# Changing an antibody Fv against a bacterial winged helix-turn-helix regulator

The target, a bacterial winged helix-turn-helix transcriptional regulator: MVEQEDPLGDVLKAAGDPTRRAILTLLAQNGPTRVTEIAERFATSLNAISKHIMVLERAGLVSRRTVWRAHYIEATLGPLAGVEQWFAGLRSIWALRLEALDAVLTQEAPDGPRDDSRADPDRFADHPRPGGPRL

The starting antibody Fv: VH: EVQLVESGGGLVQPGGSLRLSCAASGFGVFLYIMHWVRQAPGKGLEWVASIIPILGKTYYADSVKGRFTISADTSKNTAYLQMNSLRAEDTAVYYCAREEHRAFAYWGQGTLVTVSS VL: DIQMTQSPSSLSASVGDRVTITCRASQRVDDDNYAAWYQQKPGKAPKLLIYSDDKLQSGVPSRFSGSRSGTDFTLTISSLQPEDFATYYCQQRINGARYTFGQGTKVEIK

Here is the predicted structure of the unmutated complex.
């Protein structure tokens, strides 16, 4: 079973770092850019930027382009489509859950029974009740 | 529609402080390199400061370094210029601008700062 | 740091004239040094005309053009119109996200 075939996960890992997000954003806005300019713009070492570029390239989010002796990095943002679809899907599910809850509360508003079926367990006890004072 | 609206200019004494705001709409300020550019009355354009908001990286003209601080607040979609230890030569119209293609395609209307006794 | 020296400082011209404004960088830089050109009218913010040396900004008339030769950058207006009487600035990146402007060229009606 091959476990490294996870395009969504690769994109999320690559875009998780602030410097890599800044690189993608710069490339999208300014077009193909040399690694030396990226390093200069971010006041970061050439070596550090080169390592970030390798991570982005492995995720398919950038590609290299050579014109004469100049080596440019170019954004290839097609792989972000999967991430967009996933986030949009989650938000739609969340919105449907809120809509369904609202319908239940409105249906019960005039004479509503106790809604103990939605009682909040101690899962988020942000301050357990110490025997504190009871003060 | 992309808009930039500066505010916070006014009359201030030498040595005083002032904070300029650049409220952005139609785009997320977090995504763009933002700039402040000033123009003294009857003079040319002078670049002042920039920020790369994703990284919090900032750059300043030598004339303002140590006295001015550029920042961005993503929740308010606004860039700021905190100006301290103001001098008469800081009197200018201050513009904010958004970078694209190594150039400034979008500018605010400007806000006037006057440093005078 | 790169300084941009713009010439002429001012010029007088008639409608229909070909106008050329030159901006010279103080030192040679990498091939990815790009100039931008702006038009500014009194009381208004600058308006981008040309980016990346020779790319016309959207909505800018085709009578405006830009070119580069070495450290010399040129803005040309092929046939000056009444609305073109303004001040023009060149711009270039110094390093990082720092920029510099030329001192400006005022184009006046003759």
């Amino acid at each position: 079973m091959v476990e490294q075939e996870d395009p969504l996960g690769d994109v999320l890992k690559a875009a998780g770092d602030p410097t890599r997000r800044a690189i993608l954003t710069l490339l999208a806005q300014n077009g193909p850019t040399r690694v030396t300019e990226i390093a200069e713009r971010f006041a970061t070492s050439l070596n550090a930027i080169s390592k970030h570029i390798m991570v982005l390239e492995r995720a398919g989010l950038v590609s290299r382009r050579t014109v004469w002796r100049a080596h440019y990095i170019e954004a290839t943002l097609g792989p972000l489509a999967g991430v967009e679809q996933w986030f949009a899907g989650l938000r739609s599910i969340w919105a449907l859950r809120l809509e369904a809850l609202d319908a239940v509360l409105t249906q019960e508003a005039p004479d509503g029974p106790r809604d103990d079926s939605r009682a909040d367990p101690d899962r988020f006890a942000d301050h357990p009740r110490p025997g504190g004072p009871r003060l | 529609e992309v808009q930039l609206v500066e505010s916070g200019g006014g009359l201030v004494q030498p040595g005083g402080s002032l904070r300029l705001s650049c409220a952005a709409s139609g785009f997320g300020v977090f995504l763009y390199i933002m700039h402040w550019v000033r123009q003294a009355p009857g003079k040319g354009l002078e670049w002042v400061a920039s920020i790369i908001p994703i990284l919090g990286k900032t750059y300043y003209a030598d004339s303002v370094k140590g006295r001015f601080t550029i920042s961005a607040d993503t929740s308010k979609n606004t860039a700021y210029l905190q100006m301290n230890s103001l001098r008469a030569e800081d009197t200018a119209v201050y513009y904010c601008a958004r970078e694209e293609h190594r150039a400034f395609a979008y500018w605010g209307q400007g806000t006037l700062v006057t440093v005078s006794s | 740091d790169i300084q941009m020296t713009q010439s002429p400082s001012s010029l007088s011209a008639s409608v229909g004239d070909r106008v050329t404004i030159t901006c010279r960088a103080s030192q040679r830089v990498d091939d990815d040094n790009y100039a931008a050109w702006y038009q500014q009218k009194p009381g208004k913010a600058p308006k981008l005309l040309i980016y990346s040396d020779d790319k016309l900004q959207s909505g800018v008339p085709s009578r405006f053009s830009g070119s580069r030769s070495g450290t010399d950058f040129t803005l040309t207006i092929s046939s000056l119109q009444p609305e073109d009487f303004a001040t023009y600035y060149c711009q270039q990146r110094i390093n990082g996200a720092r920029y510099t402007f030329g001192q400006g060229t005022k184009v006046e009606i003759k």

Binder residues carry the prefix H: or L: for the heavy or light chain, and target residues carry none. Numbering is sequential along each chain. All structures and binding outcomes here came from a predictive model, and none was measured.

The site was largely helical. CDR-H2 covered a mostly nonpolar patch that included P18, A22, T25 and F42, while CDR-H1 and CDR-H3 met the amide residues Q29 and N30. CDR-H3 and the light chain faced a charged group made up of R34, E37, E40 and R41. Each candidate was built on and compared with the best design so far, called the reference, which at first was the starting Fv.

1. The first candidate was H:Y32→F/H:H101→K/H:R102→F. H:Y32 had rested against Q29, H:H101 had hydrogen-bonded to Q29 and N30, and H:R102 had combined hydrogen bonds to N30 with a salt bridge to E37. The candidate came out far behind in the prediction. It could not be placed on the target with confidence. Phenylalanine cannot replace arginine's charge pairing, which was a plausible cause, although the changes were not tested apart.

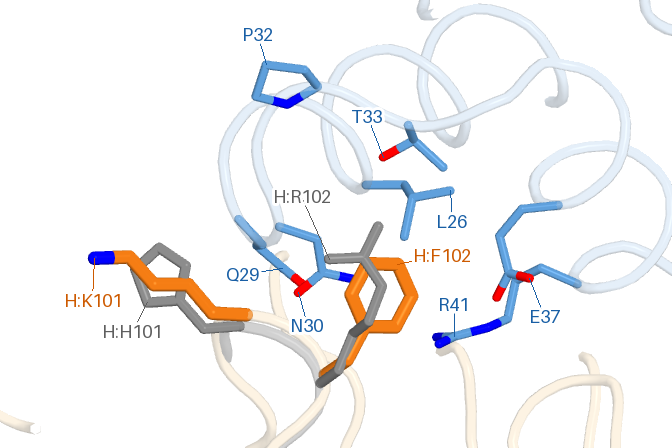
H:R102→F and H:H101→K near Q29, N30, E37 and R41, with old side chains in gray, new ones in orange and target residues in blue. Here and below, any dashes link polar atoms that lie close in one sampled model; the text counts only contacts that most of the models share.

2. H:I33→M/H:R102→K/L:R93→P replaced an isoleucine that grazed L26, Q29 and R41, along with both arginines that paired with E37. L:R93 had also paired with E40. This candidate was predicted to bind worse. H:M33 packed against R41 and H:K102 kept the bridge to E37, but the lysine made no hydrogen bonds to N30 and L:P93 had no lasting contact. Hydrogen bonds from H:H101 to Q29 and from L:Y99 to R41 were also lost. The thinner polar network probably outweighed the added packing.

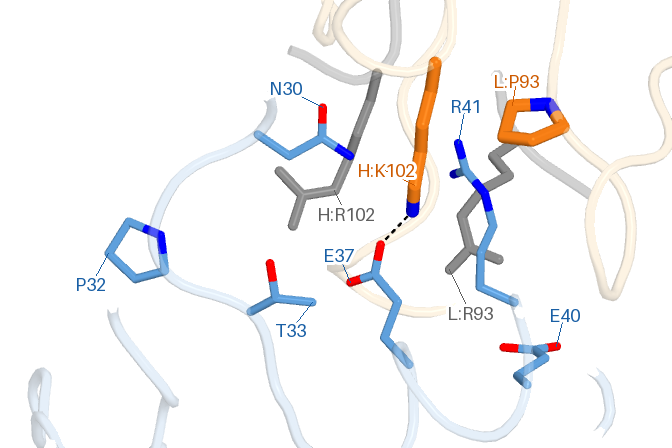
H:R102→K and L:R93→P beside N30, E37, E40 and R41.

3. In H:Y32→R/H:E100→D/L:D31→F, the tyrosine had leaned on Q29, the glutamate had skimmed Q29 and N30, and the aspartate had formed a salt bridge with R34. The prediction was about level with the reference. Both new heavy-chain residues made much the same contacts as before, while L:F31 found no stable partner. H:R102 gained hydrogen bonds to T33 and the P32 backbone, perhaps offsetting the lost bridge and reduced CDR-H2 packing on P18 and F42.

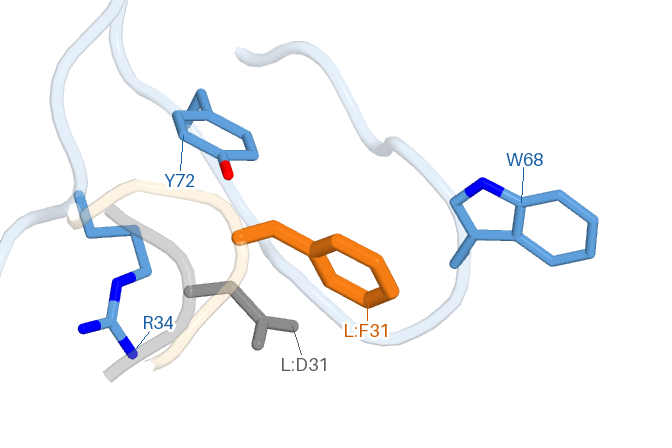
L:D31→F with target residues R34, W68 and Y72.

4. H:Y59→T removed a tyrosine that hydrogen-bonded to the backbone of R41. The candidate scored about the same as the reference. The shorter threonine lost steady contact with the target, and H:L55 left T19. However, H:I33 and H:E99 formed backbone hydrogen bonds to Q29, which may have compensated.

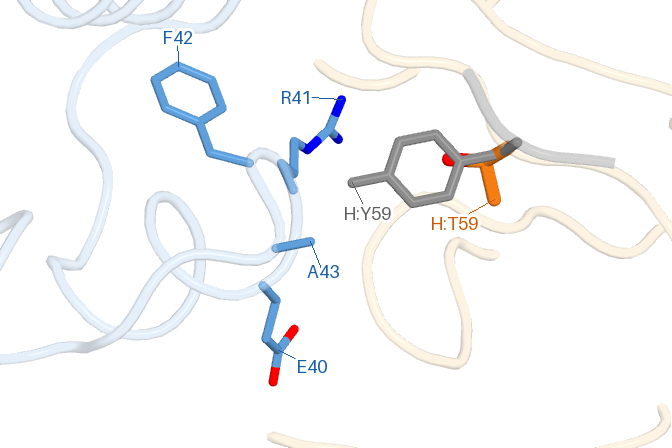
H:Y59→T near E40, R41, F42 and A43.

5. L:D31→E lengthened the acidic side chain paired with R34 by a methylene group. There was no clear predicted gain or loss. The glutamate only brushed R34, A70 and Y72. As in candidate 3, the salt bridge disappeared without evident cost, suggesting that it had contributed little.

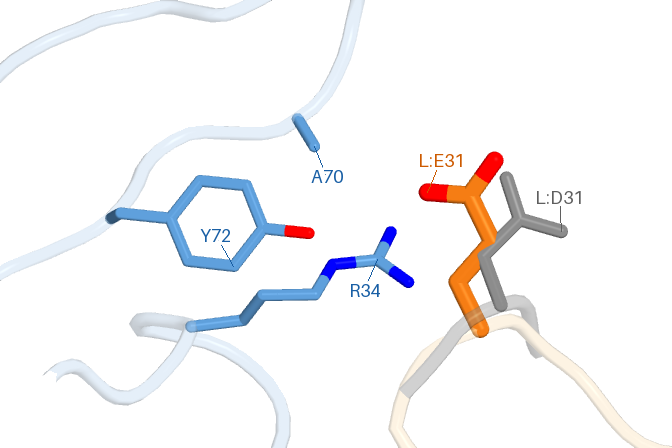
L:D31→E beside R34, A70 and Y72.

6. H:E99→R reversed the charge of a residue that hydrogen-bonded to N30 and paired with R41. The candidate came out roughly even in the prediction. The Fv adopted a different pose, in which H:R99 formed a salt bridge with E40 and a hydrogen bond to its backbone. The tie therefore seemed to reflect another way of docking, and did not show that the original pose tolerated either charge.

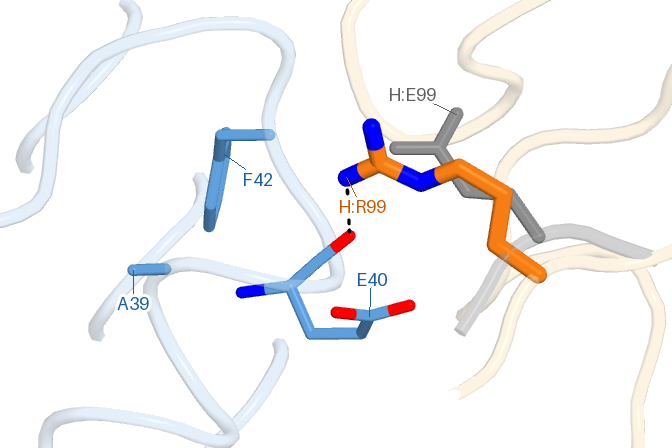
H:E99→R near A39, E40 and F42, with the old binder laid onto the new pose.

7. H:L55→N/H:K57→W/L:R93→D altered a leucine packed against P18, T19, A22 and F42, a lysine at the edge of F42 and A43, and the arginine bridging E37 and E40. The result was a large predicted loss, and the starting Fv remained the reference. No reliable pose emerged. A polar amide on the nonpolar patch and a carboxylate facing glutamates were both likely liabilities, though the bulky tryptophan could also have contributed.

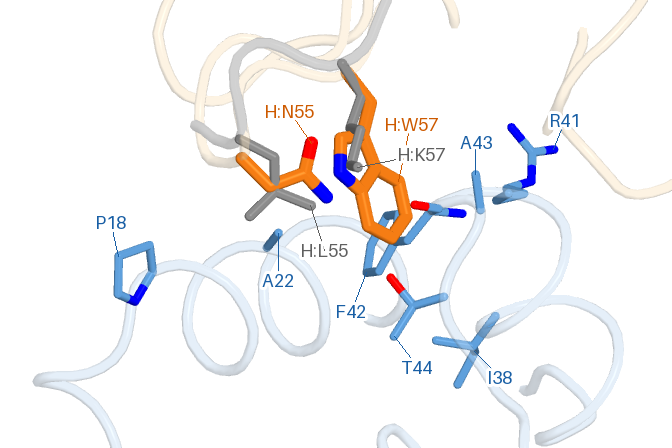
H:L55→N and H:K57→W, laid onto the reference's pose, near P18, A22, F42 and A43.

8. Before H:H101→K/L:D31→F/L:N95→S, the histidine had hydrogen-bonded to Q29 and N30, the aspartate had paired with R34, and the asparagine had lain against E40. The candidate was predicted to bind better and became the reference, carrying all three changes forward. H:K101 kept only the backbone hydrogen bond to N30, L:F31 packed against E40, and L:S95 scarcely reached that residue. L:R93 shifted its packing from E37 to R41, and H:R102 lost its hydrogen bonds to N30. The new packing may have helped, but no single change could be credited: H:K101 and L:F31 had each appeared in earlier combinations without a gain.

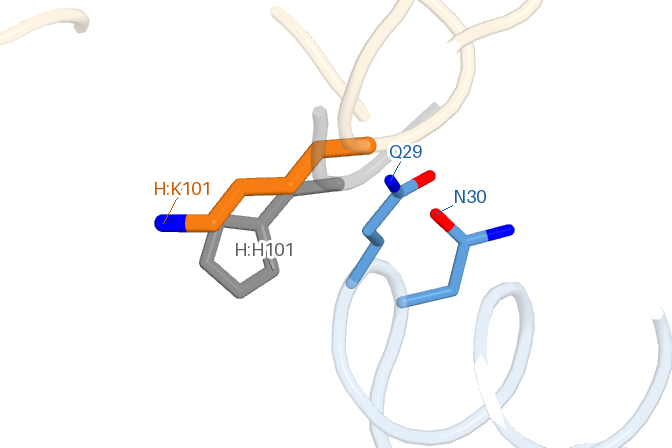
H:H101→K beside Q29 and N30.

9. H:Y32→D/H:Y59→F/L:G96→M changed the tyrosine on Q29, a tyrosine now only loosely touching R41, F42 and A43, and a glycine whose backbone hydrogen-bonded to E40. It scored far below the reference. The pose was too uncertain for contacts to be read. Aspartate may have been a poor substitute for the ring against Q29, or a side chain at L:96 may have distorted a turn that needed glycine.

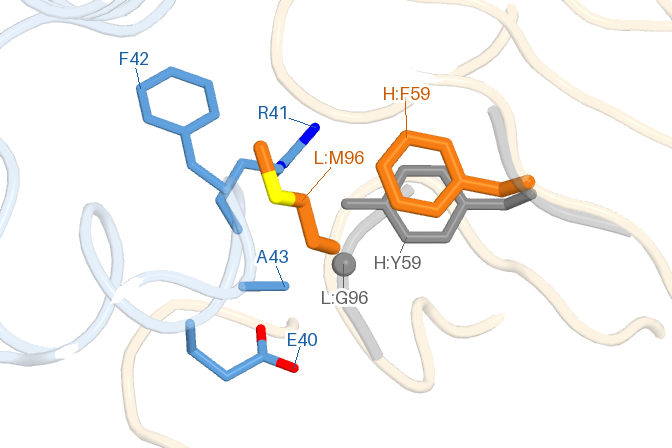
L:G96→M and H:Y59→F, laid onto the reference's pose, near E40, R41, F42 and A43.

10. H:E100→Q neutralized a side chain that made only glancing contact with N30. The prediction was essentially unchanged. The glutamine settled against Q29, while L:D32 lost a salt bridge with R34. Either these effects balanced or neither mattered much, and the negative charge at H:100 appeared dispensable.

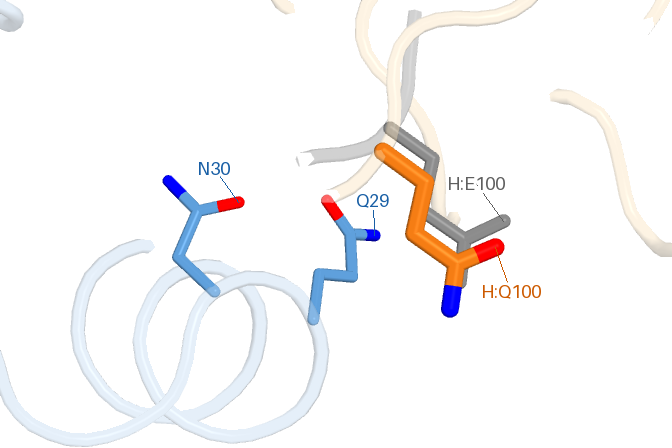
H:E100→Q next to Q29 and N30.

11. L:S95→G removed a small side chain at the fringe of E40. Candidate and reference scored about alike. Glycine remained just as marginal to E40, so the serine's hydroxyl had probably done little at the interface.

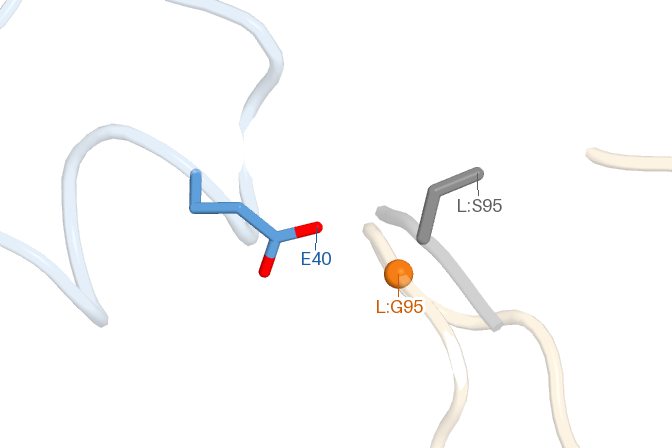
L:S95→G beside E40.

12. H:I54→M exchanged a branched side chain, packed against P18, R21, A22 and T25, for a longer and more flexible one. It came out ahead in the prediction and became the reference. Methionine kept R21, A22 and T25 but gave up P18. Elsewhere H:L31 gained packing against T25, and H:R102 lost packing against N30. Because the change stood alone, the gain belonged to it, possibly because an unbranched chain let the neighboring loops sit more comfortably on the helix.

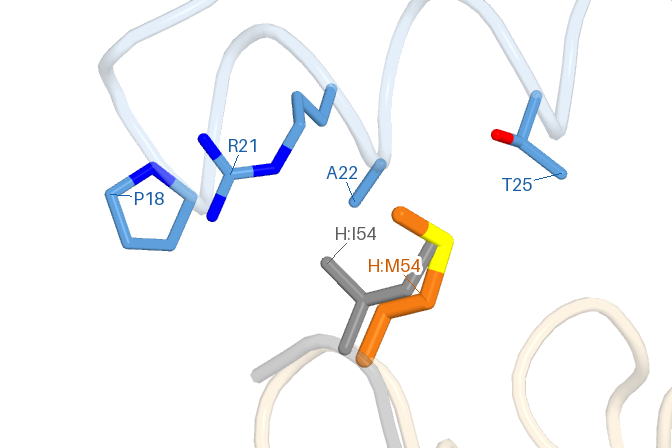
H:I54→M against P18, R21, A22 and T25.

13. Next came H:L31→F/H:L55→G/L:F31→M. H:L31 had touched T25 and made a backbone hydrogen bond to Q29, H:L55 had covered A22 and F42, and L:F31 had lain across E37 and E40. The outcome was a predicted loss. H:F31 kept T25 without the bond to Q29, H:G55 hardly reached its patch, and L:M31 moved to R34 and A70. L:G96 also lost its bond to E40, although H:I52 and H:Y59 gained contacts with R41 and E40, respectively. Stripping the leucine from the nonpolar patch was a likely contributor, but it was not isolated.

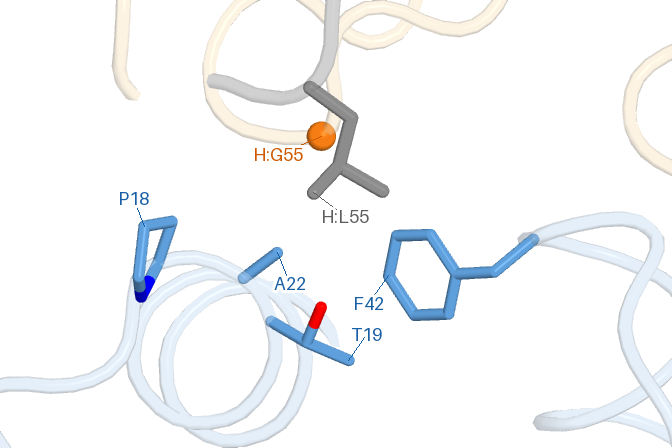
H:L55→G near P18, T19, A22 and F42.

14. H:Y59→I replaced the tyrosine that, in this reference, again hydrogen-bonded to the R41 backbone. The candidate was predicted to bind worse. Isoleucine made no persistent contact with the target. Threonine had lost the same bond without penalty in candidate 4, but in a different background and with new bonds to Q29. No such compensation appeared here, which may explain the difference.

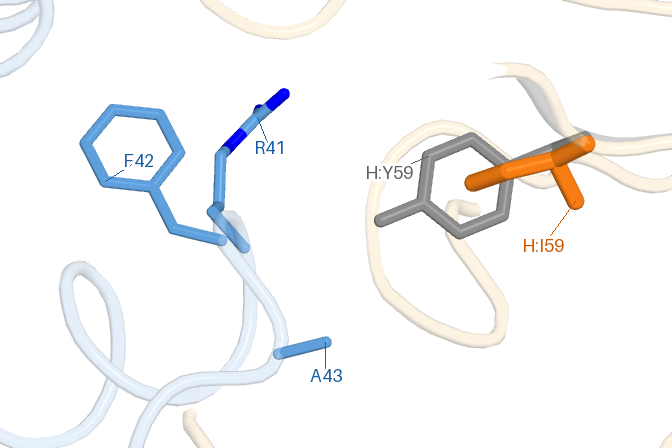
H:Y59→I beside R41, F42 and A43.

15. H:M54→W/H:K57→Y/L:R93→Y introduced three aromatic residues. The methionine had packed against R21, A22 and T25, the lysine had skirted F42 and A43, and the arginine had bridged E37 and E40 while lying against R41. This candidate fell far behind in the prediction. Yet every ring found a partner: H:W54 contacted A22, T25 and L26 and hydrogen-bonded to the A22 backbone, H:Y57 met F42, and L:Y93 stayed on R41. The salt bridges from L:93 were gone, however, as was packing by H:L31, H:I52 and H:E100. The added bulk apparently could not make up for those losses.

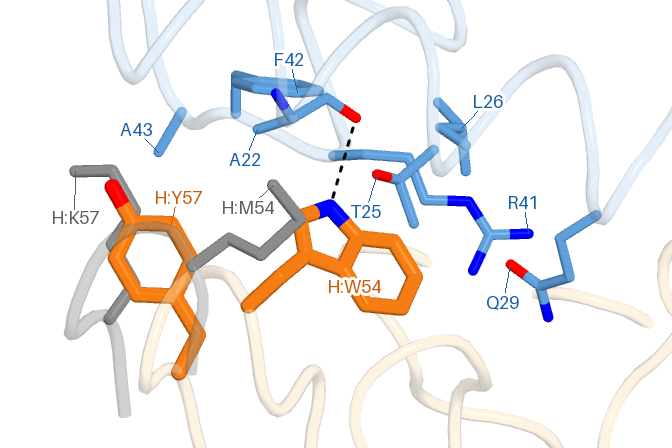
H:M54→W and H:K57→Y among A22, T25, L26 and F42.

16. H:I33→T/H:M54→I/H:K57→E restored isoleucine opposite R21, A22 and T25 and changed two peripheral residues, H:I33 near R41 and H:K57 near F42 and A43. It scored far below the reference. The model gave no dependable placement. Undoing candidate 12 probably cost something, but earlier designs had docked with H:I54. The threonine or the charge reversal was therefore likely involved too, although the slight contacts at those positions did not explain how.

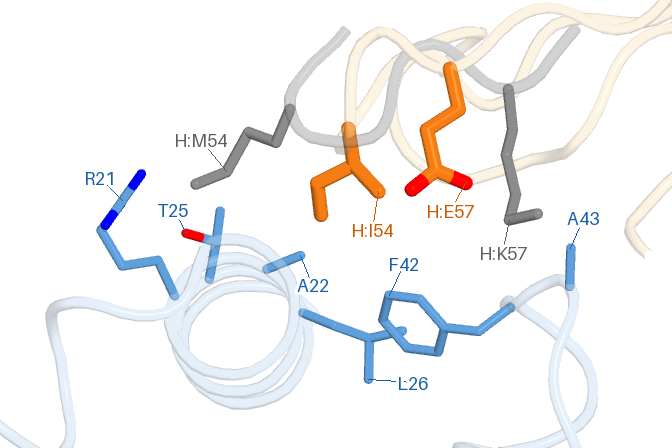
H:M54→I and H:K57→E near R21, A22, T25, F42 and A43.

17. H:Y32→D/H:L55→T/L:G96→F replaced the tyrosine against Q29, the leucine over A22 and F42, and the glycine bonded to E40. The candidate was predicted to bind far worse. Its pose was unresolved, like that of candidate 9, which also combined H:D32 with a large residue at L:96. The repetition cast suspicion on those changes without separating them, and the smaller, more polar H:T55 may have added to the loss.

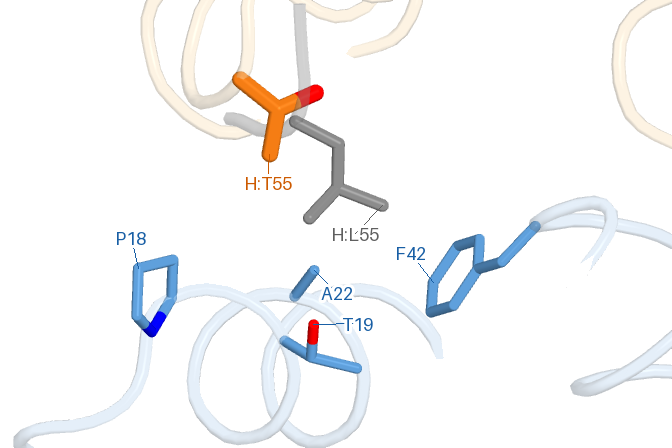
H:L55→T, laid onto the reference's pose, near P18, T19, A22 and F42.

Candidate 12 was the best design overall. It carried H:I54→M/H:H101→K/L:D31→F/L:N95→S, came out far ahead of the starting Fv in the prediction, and had a confidently modelled interface.

Its sequence was: VH: EVQLVESGGGLVQPGGSLRLSCAASGFGVFLYIMHWVRQAPGKGLEWVASIIPMLGKTYYADSVKGRFTISADTSKNTAYLQMNSLRAEDTAVYYCAREEKRAFAYWGQGTLVTVSS VL: DIQMTQSPSSLSASVGDRVTITCRASQRVDFDNYAAWYQQKPGKAPKLLIYSDDKLQSGVPSRFSGSRSGTDFTLTISSLQPEDFATYYCQQRISGARYTFGQGTKVEIK

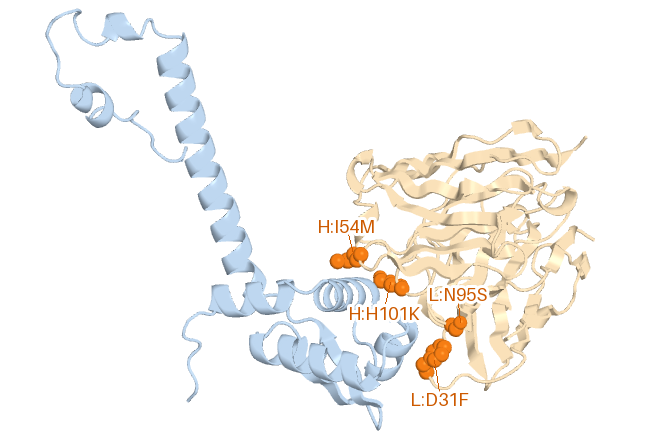
The whole final complex, with the target in pale blue, the binder in pale orange and side chains that differ from the start as orange spheres.

On the target's nonpolar patch, the predictions favored medium-sized aliphatic side chains: H:M54 against R21, A22 and T25, H:L55 over A22 and F42, and H:I52 on F42. Methionine at H:54 was the only change to give a predicted gain by itself. Nearby, tyrosine at H:59 reached the R41 backbone and was preferred to isoleucine.

On the charged surface, the favored design kept H:R102 opposite E37, L:R93 opposite E37 and E40, H:E99 opposite R41 and L:D32 opposite R34. The ring of L:F31 lay over E37 and E40, and the backbone of L:G96 bonded to E40. Q29 and N30 were held by backbone hydrogen bonds from H:L31 and H:K101, with H:Y32 and H:E100 packed against Q29. Modest changes at H:100 and L:95 made little predicted difference.

The predictions disfavored candidates that removed arginine from L:93 or H:102, put glycine or a polar residue at H:55, placed aspartate at H:32, replaced H:K57, or added bulk at L:96. Each of these changes was tried only alongside others, so they are best treated as risks to avoid whose individual costs remain unknown.